The binder, an antibody Fv, covers a patch of ribonuclease P protein component from an unclassified Zixibacteria bacterium. The patch spans helices, strands and loops, mixing aromatic side chains with many charged ones, mostly lysine and arginine. Nothing here is measured: both the complex structures and the verdicts on binding come from computation.

Target sequence: MKDESLPKLLILKSKKEFEEVFEKGSRKSSGNLTIYCYTSNQPGIKFGFLADKRIKKSVSRNKLKRWLREIVRKNKEKFSSGQKTIFFAKKEALDKTYWDLYADFEKLFE

Starting design: VH: QVQLQESGPGLVKPSETLSLTCTVSGGSVSNTALEWGWIRQPPGKGLEWIGSIYYGESPSYNPSLKSRVTISVDTSKNQFSLKMNSMTAADTAVYYCARAQPLIVVGPELEFTMTFVYWGQGTLVTVSS VL: QSALTQPPSVSGAPGQRVAISCTGSSATISDDNYVHWYQQLPRTAPKLLIYGNDQRYSGVPDRFSGSQSGTSASLVITGLQPEDEADYFCQSWDSDLDAKVFGTGTKVTVL

Co-folded model of the target and the binder:
């Protein structure tokens, strides 16, 4: 069975790509999750994943980012062409479950 | 290009209220990813953060000033404002508006920090009888 | 009293190295936050120089560098130039006050 991660084409990778979303986009927060979203004229959807620096262990930060990737992968239909979305796991997410993050995701996309 | 310009009175009498506005061009005050701040500098002295606001959220204030400061946003004019009550001679300063934005910190992992990148020219406010 | 202390002034001849310290506490400078540095040329607004402890902002010459260790941060200028004569301020977030705080400021004089 192949890893069910998001295709690499759909991932924001560069400093410039992240900064475009921050500079031109908007922010929403719910509980343990903040999203930044910018809709451009260019077709396609892109995603970025970050975790709060105050989560000291890299294993914990990587786990949260992995959970967010999985949530997004299962919900790609909620995104429209041109959208670039950064998902930020807040420090409060450290002690939470995948399903707590999923609930926050659902609130942000109601 | 983003530009910020402070406007308001240059002279305020003791005990009166200061009202300043910052007009934003080349960008939008309603961009919720950005932080809109007020910073002051007494003549010949250092910088003091007064407070900041994200559009649609409650402002954050310097605890030493919180009781007499209000920051607000007016999207129709693309402005944000500072109101400071009970002015005294100690409040004489150059007042700056500024925009903070997330900047990416390069390292083993991508991180970001909110940093004041764009500043207005500043406006001198003198408190004198 | 400011939570971030800097020397009031430092000086150097053109080409020399100067360093500006920014001394805080575990509440103002730690592994959990970032220190930023601003340059203020005479009679102008502050300008972002260094962010995130050691990242140069766009257009900032390589002779400027920043670092953080323990509860202190440092801005170093190598190859000092006449146009570097300015005031320099560090800035961080104070976790006890939930407030942004600026350092006391350092005037750099080029001899």

Binder residues are marked HC (heavy chain) or LC (light chain) and numbered sequentially along each chain, while unmarked residues belong to the target. Each trial is compared with the parent, the best design up to that point.

## Trial 1: A charge in CDR-H1

What does HC E35Q do?

Result: Predicted affinity is much higher, and this becomes the parent. Neither side chain keeps a steady hold on the target. Elsewhere, HC I104 gains packing and a backbone hydrogen bond with E19, and the LC D31 backbone bonds to K53. Removing the charge may help the loops settle, but direct contacts don't explain the gain.

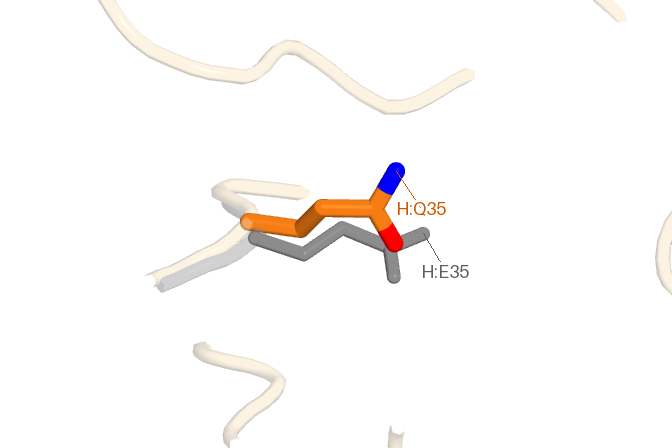
HC E35Q, with no target residue near enough to draw; close-ups show old side chains in gray, new ones in orange and target residues in blue. The close-ups each come from a single predicted structure, whose polar contacts are dashed; some don't hold up in repeat predictions, and the text doesn't count them.

## Trial 2: A CDR-H3 aromatic

How does HC F112S fare?

Result: The swap is predicted to destabilize the complex greatly. In the parent, the ring lies against F22, Y36, L50 and F88. The variant cannot be placed reliably, but a small, polar serine probably leaves this greasy cluster poorly covered.

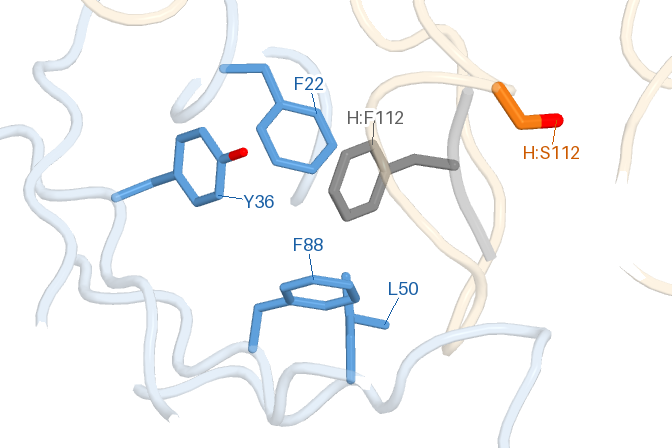
HC F112S laid onto the parent's pose, with F22, Y36, L50 and F88.

## Trial 3: Two heavy-chain loops

What about HC T32V in CDR-H1 with HC L103S in CDR-H3?

Result: This is a far poorer predicted binder, with an uncertain pose. HC T32 hydrogen-bonds to the R27 backbone, and valine lacks the hydroxyl to do so. HC L103 only grazes E19. The lost hydroxyl is a plausible cause, though the swaps aren't separated.

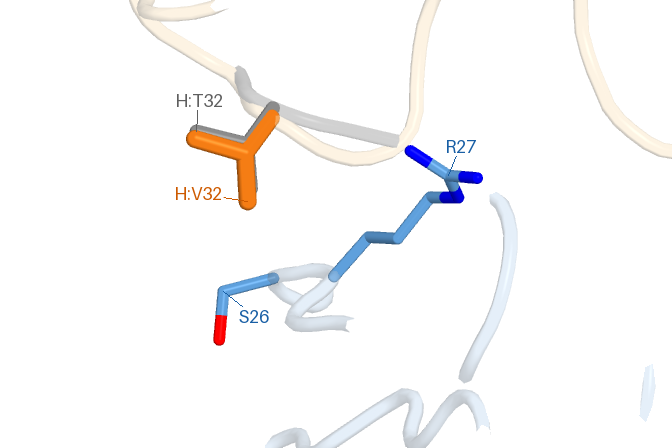
HC T32V beside S26 and R27.

## Trial 4: An acid in CDR-L1

What happens with LC D32Y?

Result: Predicted affinity is lower. The aspartate rests against R54 and forms a salt bridge with K56, whereas tyrosine merely leans on K56. Contacts with E19, E23 and R61 also go, despite new packing at R27 and R54. This basic loop seems to prefer an acidic partner.

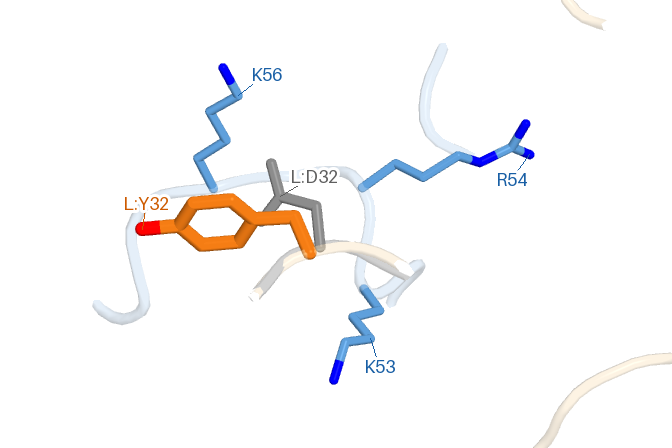
LC D32Y with K53, R54 and K56, the old binder laid onto the new pose.

## Trial 5: CDR-H2 and CDR-H3

What follows from HC Y54V plus HC L110N?

Result: Together they are predicted to destabilize the complex severely. HC Y54 lies against R27, which valine hardly reaches. HC L110 meets F18, while asparagine only brushes L50. Both replacements give up packing, so either could be responsible.

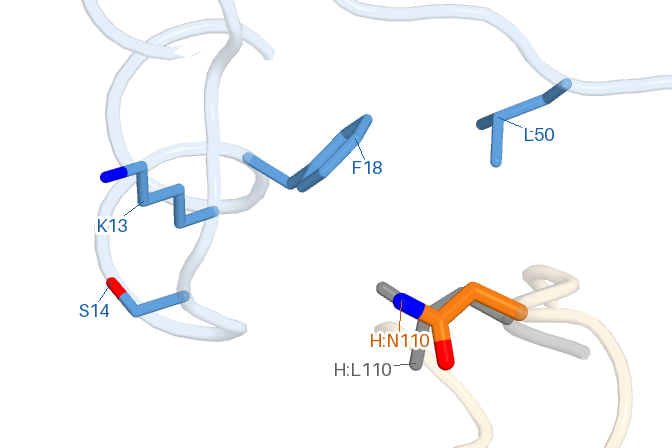
HC L110N with K13, S14, F18 and L50.

## Trial 6: Size and charge in CDR-H3

How do HC I104R and HC E109W fare together?

Result: Predicted affinity falls sharply, and no dependable pose emerges. HC I104 nestles among K15, F18, E19 and F22, while HC E109 forms salt bridges with R61 and K65. Arginine would bring charge to a partly aromatic site, and tryptophan cannot make those bridges. Both could hurt.

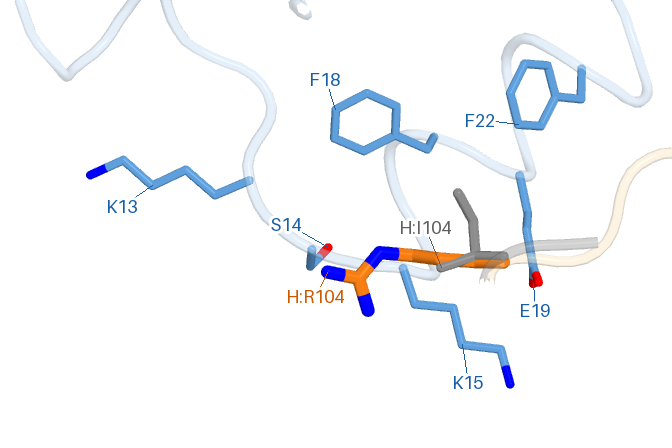
HC I104R laid onto the parent's pose, with K15, F18, E19 and F22.

## Trial 7: Side-chain reach in CDR-H3

What does HC Q101Y with HC E109D do?

Result: The variant is a much poorer predicted binder. Tyrosine adds packing and a hydrogen bond at E23, which glutamine scarcely met. However, aspartate keeps only the K65 salt bridge and loses R61, and HC I104 lets go of E19. Glutamate's extra carbon may be needed to reach both bases, although the tyrosine could also disturb the loop.

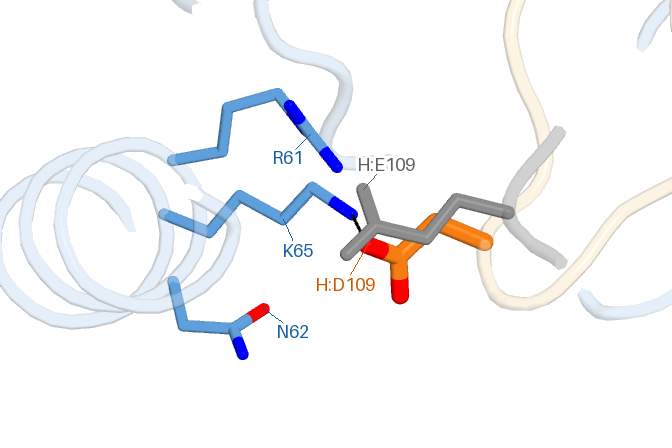
HC E109D with R61, N62 and K65.

## Trial 8: HC 102 and HC 110

What comes of HC P102L and HC L110R, both in CDR-H3?

Result: The pair is predicted to stabilize the complex, and both swaps carry forward. Leucine keeps proline's contact with F22 and adds Y36, which HC A33 and HC F112 release. Arginine retains F18, adds L50 and hydrogen-bonds to the K13 backbone. Its long stem can plausibly pack like leucine while its tip finds a polar partner. Either swap may supply the gain.

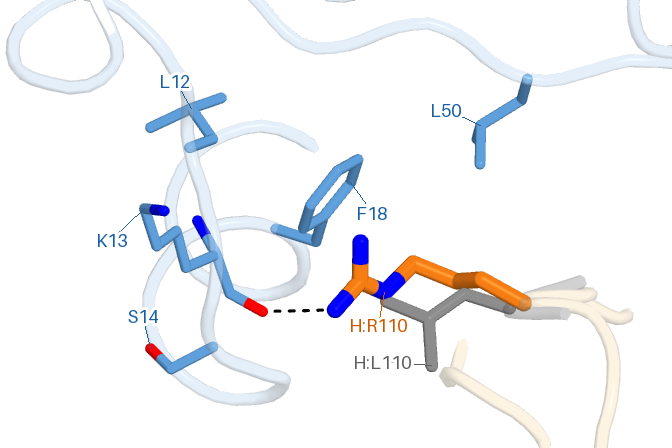
HC L110R with K13, S14, F18 and L50.

## Trial 9: CDR-H1 and CDR-L1

What about HC T32L alongside LC Y34Q?

Result: Predicted affinity is far lower, and the binder's placement is unclear. Leucine cannot make threonine's hydrogen bond to the R27 backbone, and glutamine replaces a ring that lay against K53. Losing this hydroxyl again accompanies a steep drop, but again with a second swap present.

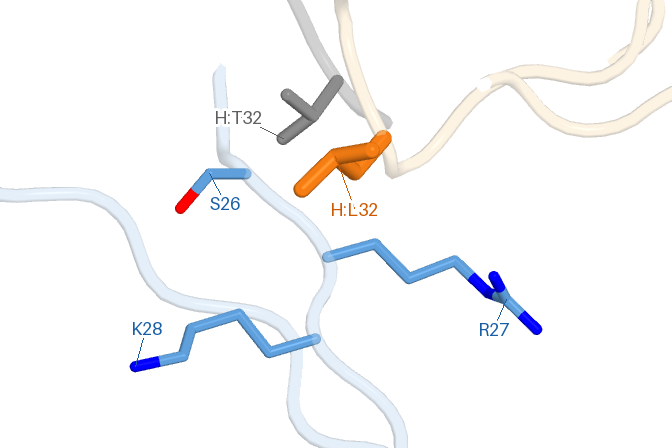
HC T32L beside S26, R27 and K28.

## Trial 10: A ring in CDR-L3

Does LC W93Y change anything?

Result: Predicted affinity is essentially unchanged, so the parent stays. Neither ring touches the target consistently, which probably explains the tolerance.

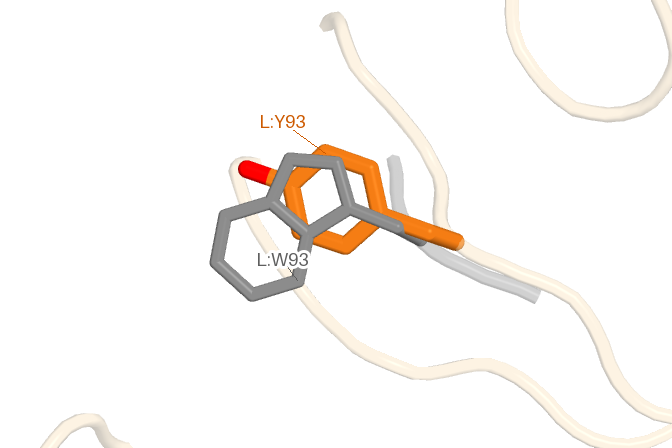
LC W93Y, with no target residue near enough to draw.

## Trial 11: HC 110 and HC 112

How does HC R110F with HC F112P fare in CDR-H3?

Result: This is a better predicted binder and becomes the parent. Phenylalanine gives up arginine's hydrogen bond and L50 contact, but spreads across K13, S14, K15 and F18. Proline keeps the old ring's contacts with F22, L50 and F88, and HC A33 regains Y36. Unlike serine, proline offers a nonpolar surface, and it may stiffen the loop. The credit can't be divided between the swaps.

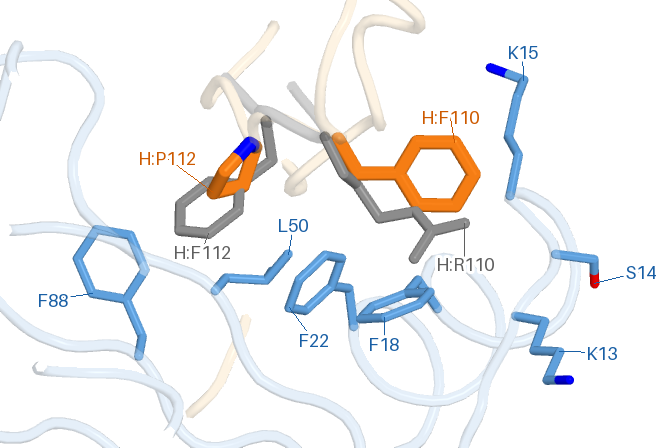
HC R110F and HC F112P with K13, S14, K15, F18, F22, L50 and F88.

## Trial 12: A valine in CDR-H3

What is the effect of HC V106S?

Result: Predicted affinity holds about level, and the parent is kept. Valine rests against K15, which serine only skims, and HC E109 loses its packing against R61. A new hydrogen bond from LC Q55 to K15 may compensate.

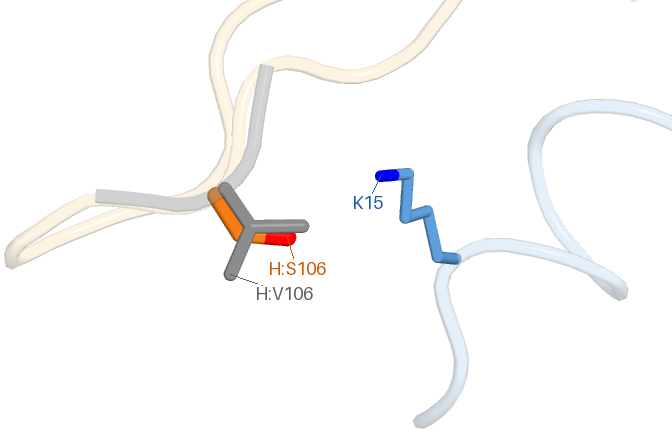
HC V106S beside K15.

## Trial 13: Smaller side chains

What happens with HC A33G in CDR-H1 and HC F110L in CDR-H3?

Result: The variant is about as good a predicted binder as the parent, which stays. Glycine loses alanine's Y36 contact, and leucine retains only F18 from phenylalanine's footprint. The extra contacts appear dispensable, hinting that proline may have mattered more in trial 11.

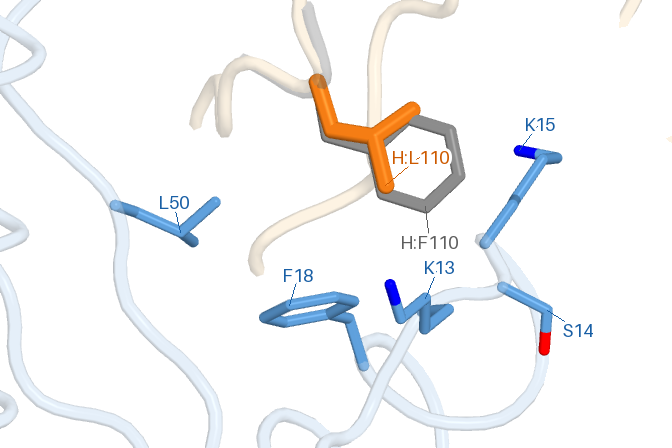
HC F110L with K13, S14, K15, F18 and L50.

## Trial 14: Two tyrosines

What about HC Y54R in CDR-H2 with LC Y51S in the framework?

Result: Predicted stability hardly moves, and neither swap is kept. Arginine still lies against R27 despite their like charges, suggesting that reach matters more here than a ring. Serine loses the hydrogen bond to K15, but LC Q55 supplies one. LC Y34 also bonds to K53, while some R61 and K56 contacts disappear.

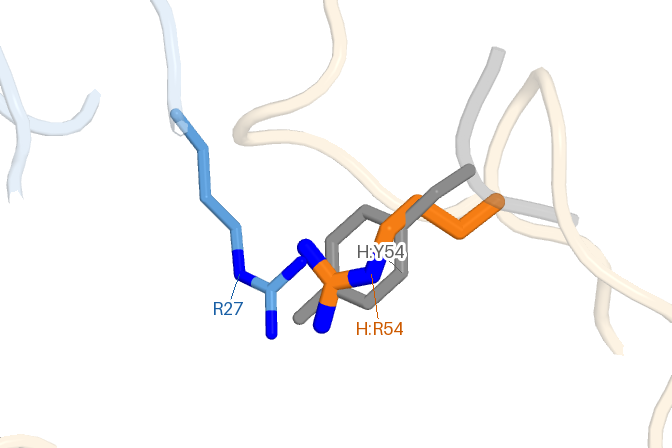
HC Y54R beside R27.

## Trial 15: A leucine in CDR-H1

How does HC L34F fare?

Result: Predicted affinity is much the same, leaving the parent in place. Leucine grazes F22 and E23, whereas phenylalanine settles against E23. HC N31 shifts its hydrogen bond from the E23 backbone to that of G25, and its neighbors gain contact with S26 and R27. The loop seems to rearrange without net benefit.

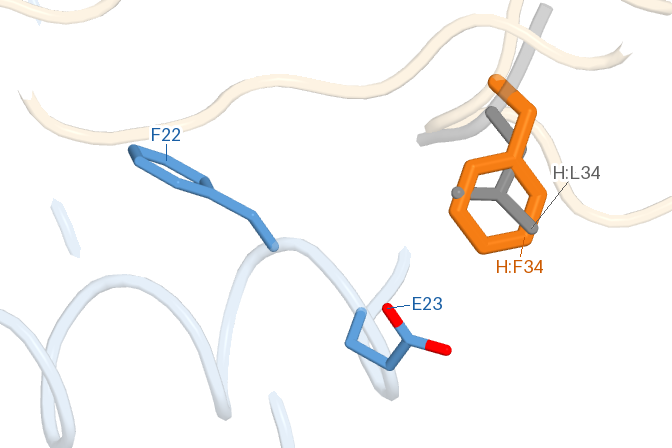
HC L34F with F22 and E23.

## Trial 16: Two acidic swaps

What do HC N31E in CDR-H1 and LC Y51D in the framework do?

Result: The pair is predicted to be roughly neutral and isn't kept. The hydrogen bonds from HC N31 to the E23 backbone and from LC Y51 to K15 both vanish, as does the HC E111 salt bridge with R61. Neither new acid finds a steady partner, so the contacts don't explain the tolerance.

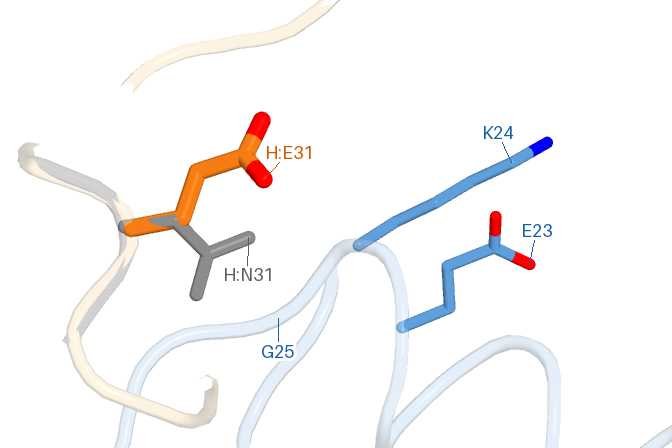
HC N31E with E23, K24 and G25.

## What this target wants

The best design comes from trial 11. It carries HC E35Q, P102L, L110F and F112P, and its predicted affinity is far higher than the starting design's.

Final design: VH: QVQLQESGPGLVKPSETLSLTCTVSGGSVSNTALQWGWIRQPPGKGLEWIGSIYYGESPSYNPSLKSRVTISVDTSKNQFSLKMNSMTAADTAVYYCARAQLLIVVGPEFEPTMTFVYWGQGTLVTVSS VL: QSALTQPPSVSGAPGQRVAISCTGSSATISDDNYVHWYQQLPRTAPKLLIYGNDQRYSGVPDRFSGSQSGTSASLVITGLQPEDEADYFCQSWDSDLDAKVFGTGTKVTVL

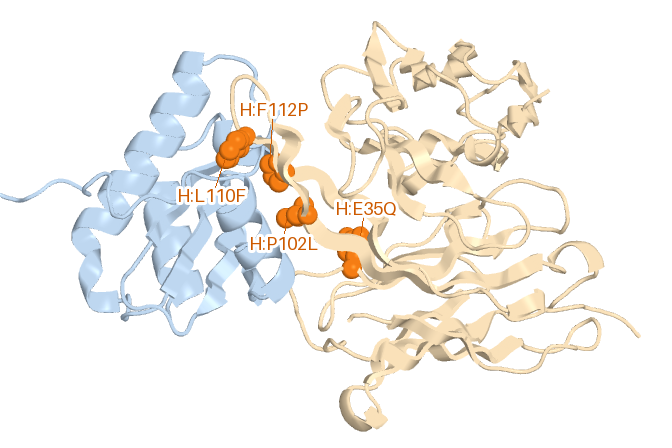
The final complex, with the target in pale blue, the binder in pale orange and side chains that differ from the start as orange spheres.

The predictions favor a nonpolar CDR-H3 face over F18, F22, Y36, L50 and F88. That means leucine at HC 102, isoleucine at HC 104, and proline or phenylalanine rather than serine at HC 112. HC 110 suits a side chain large enough to cover F18.

Around this core, they favor acids facing the target's bases: glutamate at HC 109 for R61 and K65, and aspartate at LC 32 for K56. Near R27, they favor threonine's hydroxyl at HC 32 and a long side chain at HC 54. HC 35 does better with neutral glutamine than with glutamate.

Avoid leaving the hydrophobic cluster uncovered, shortening or removing those target-facing acids, or making HC 32 nonpolar. Much of this evidence comes from paired swaps, so the firmest single-position lessons are at HC 35, HC 112 and LC 32.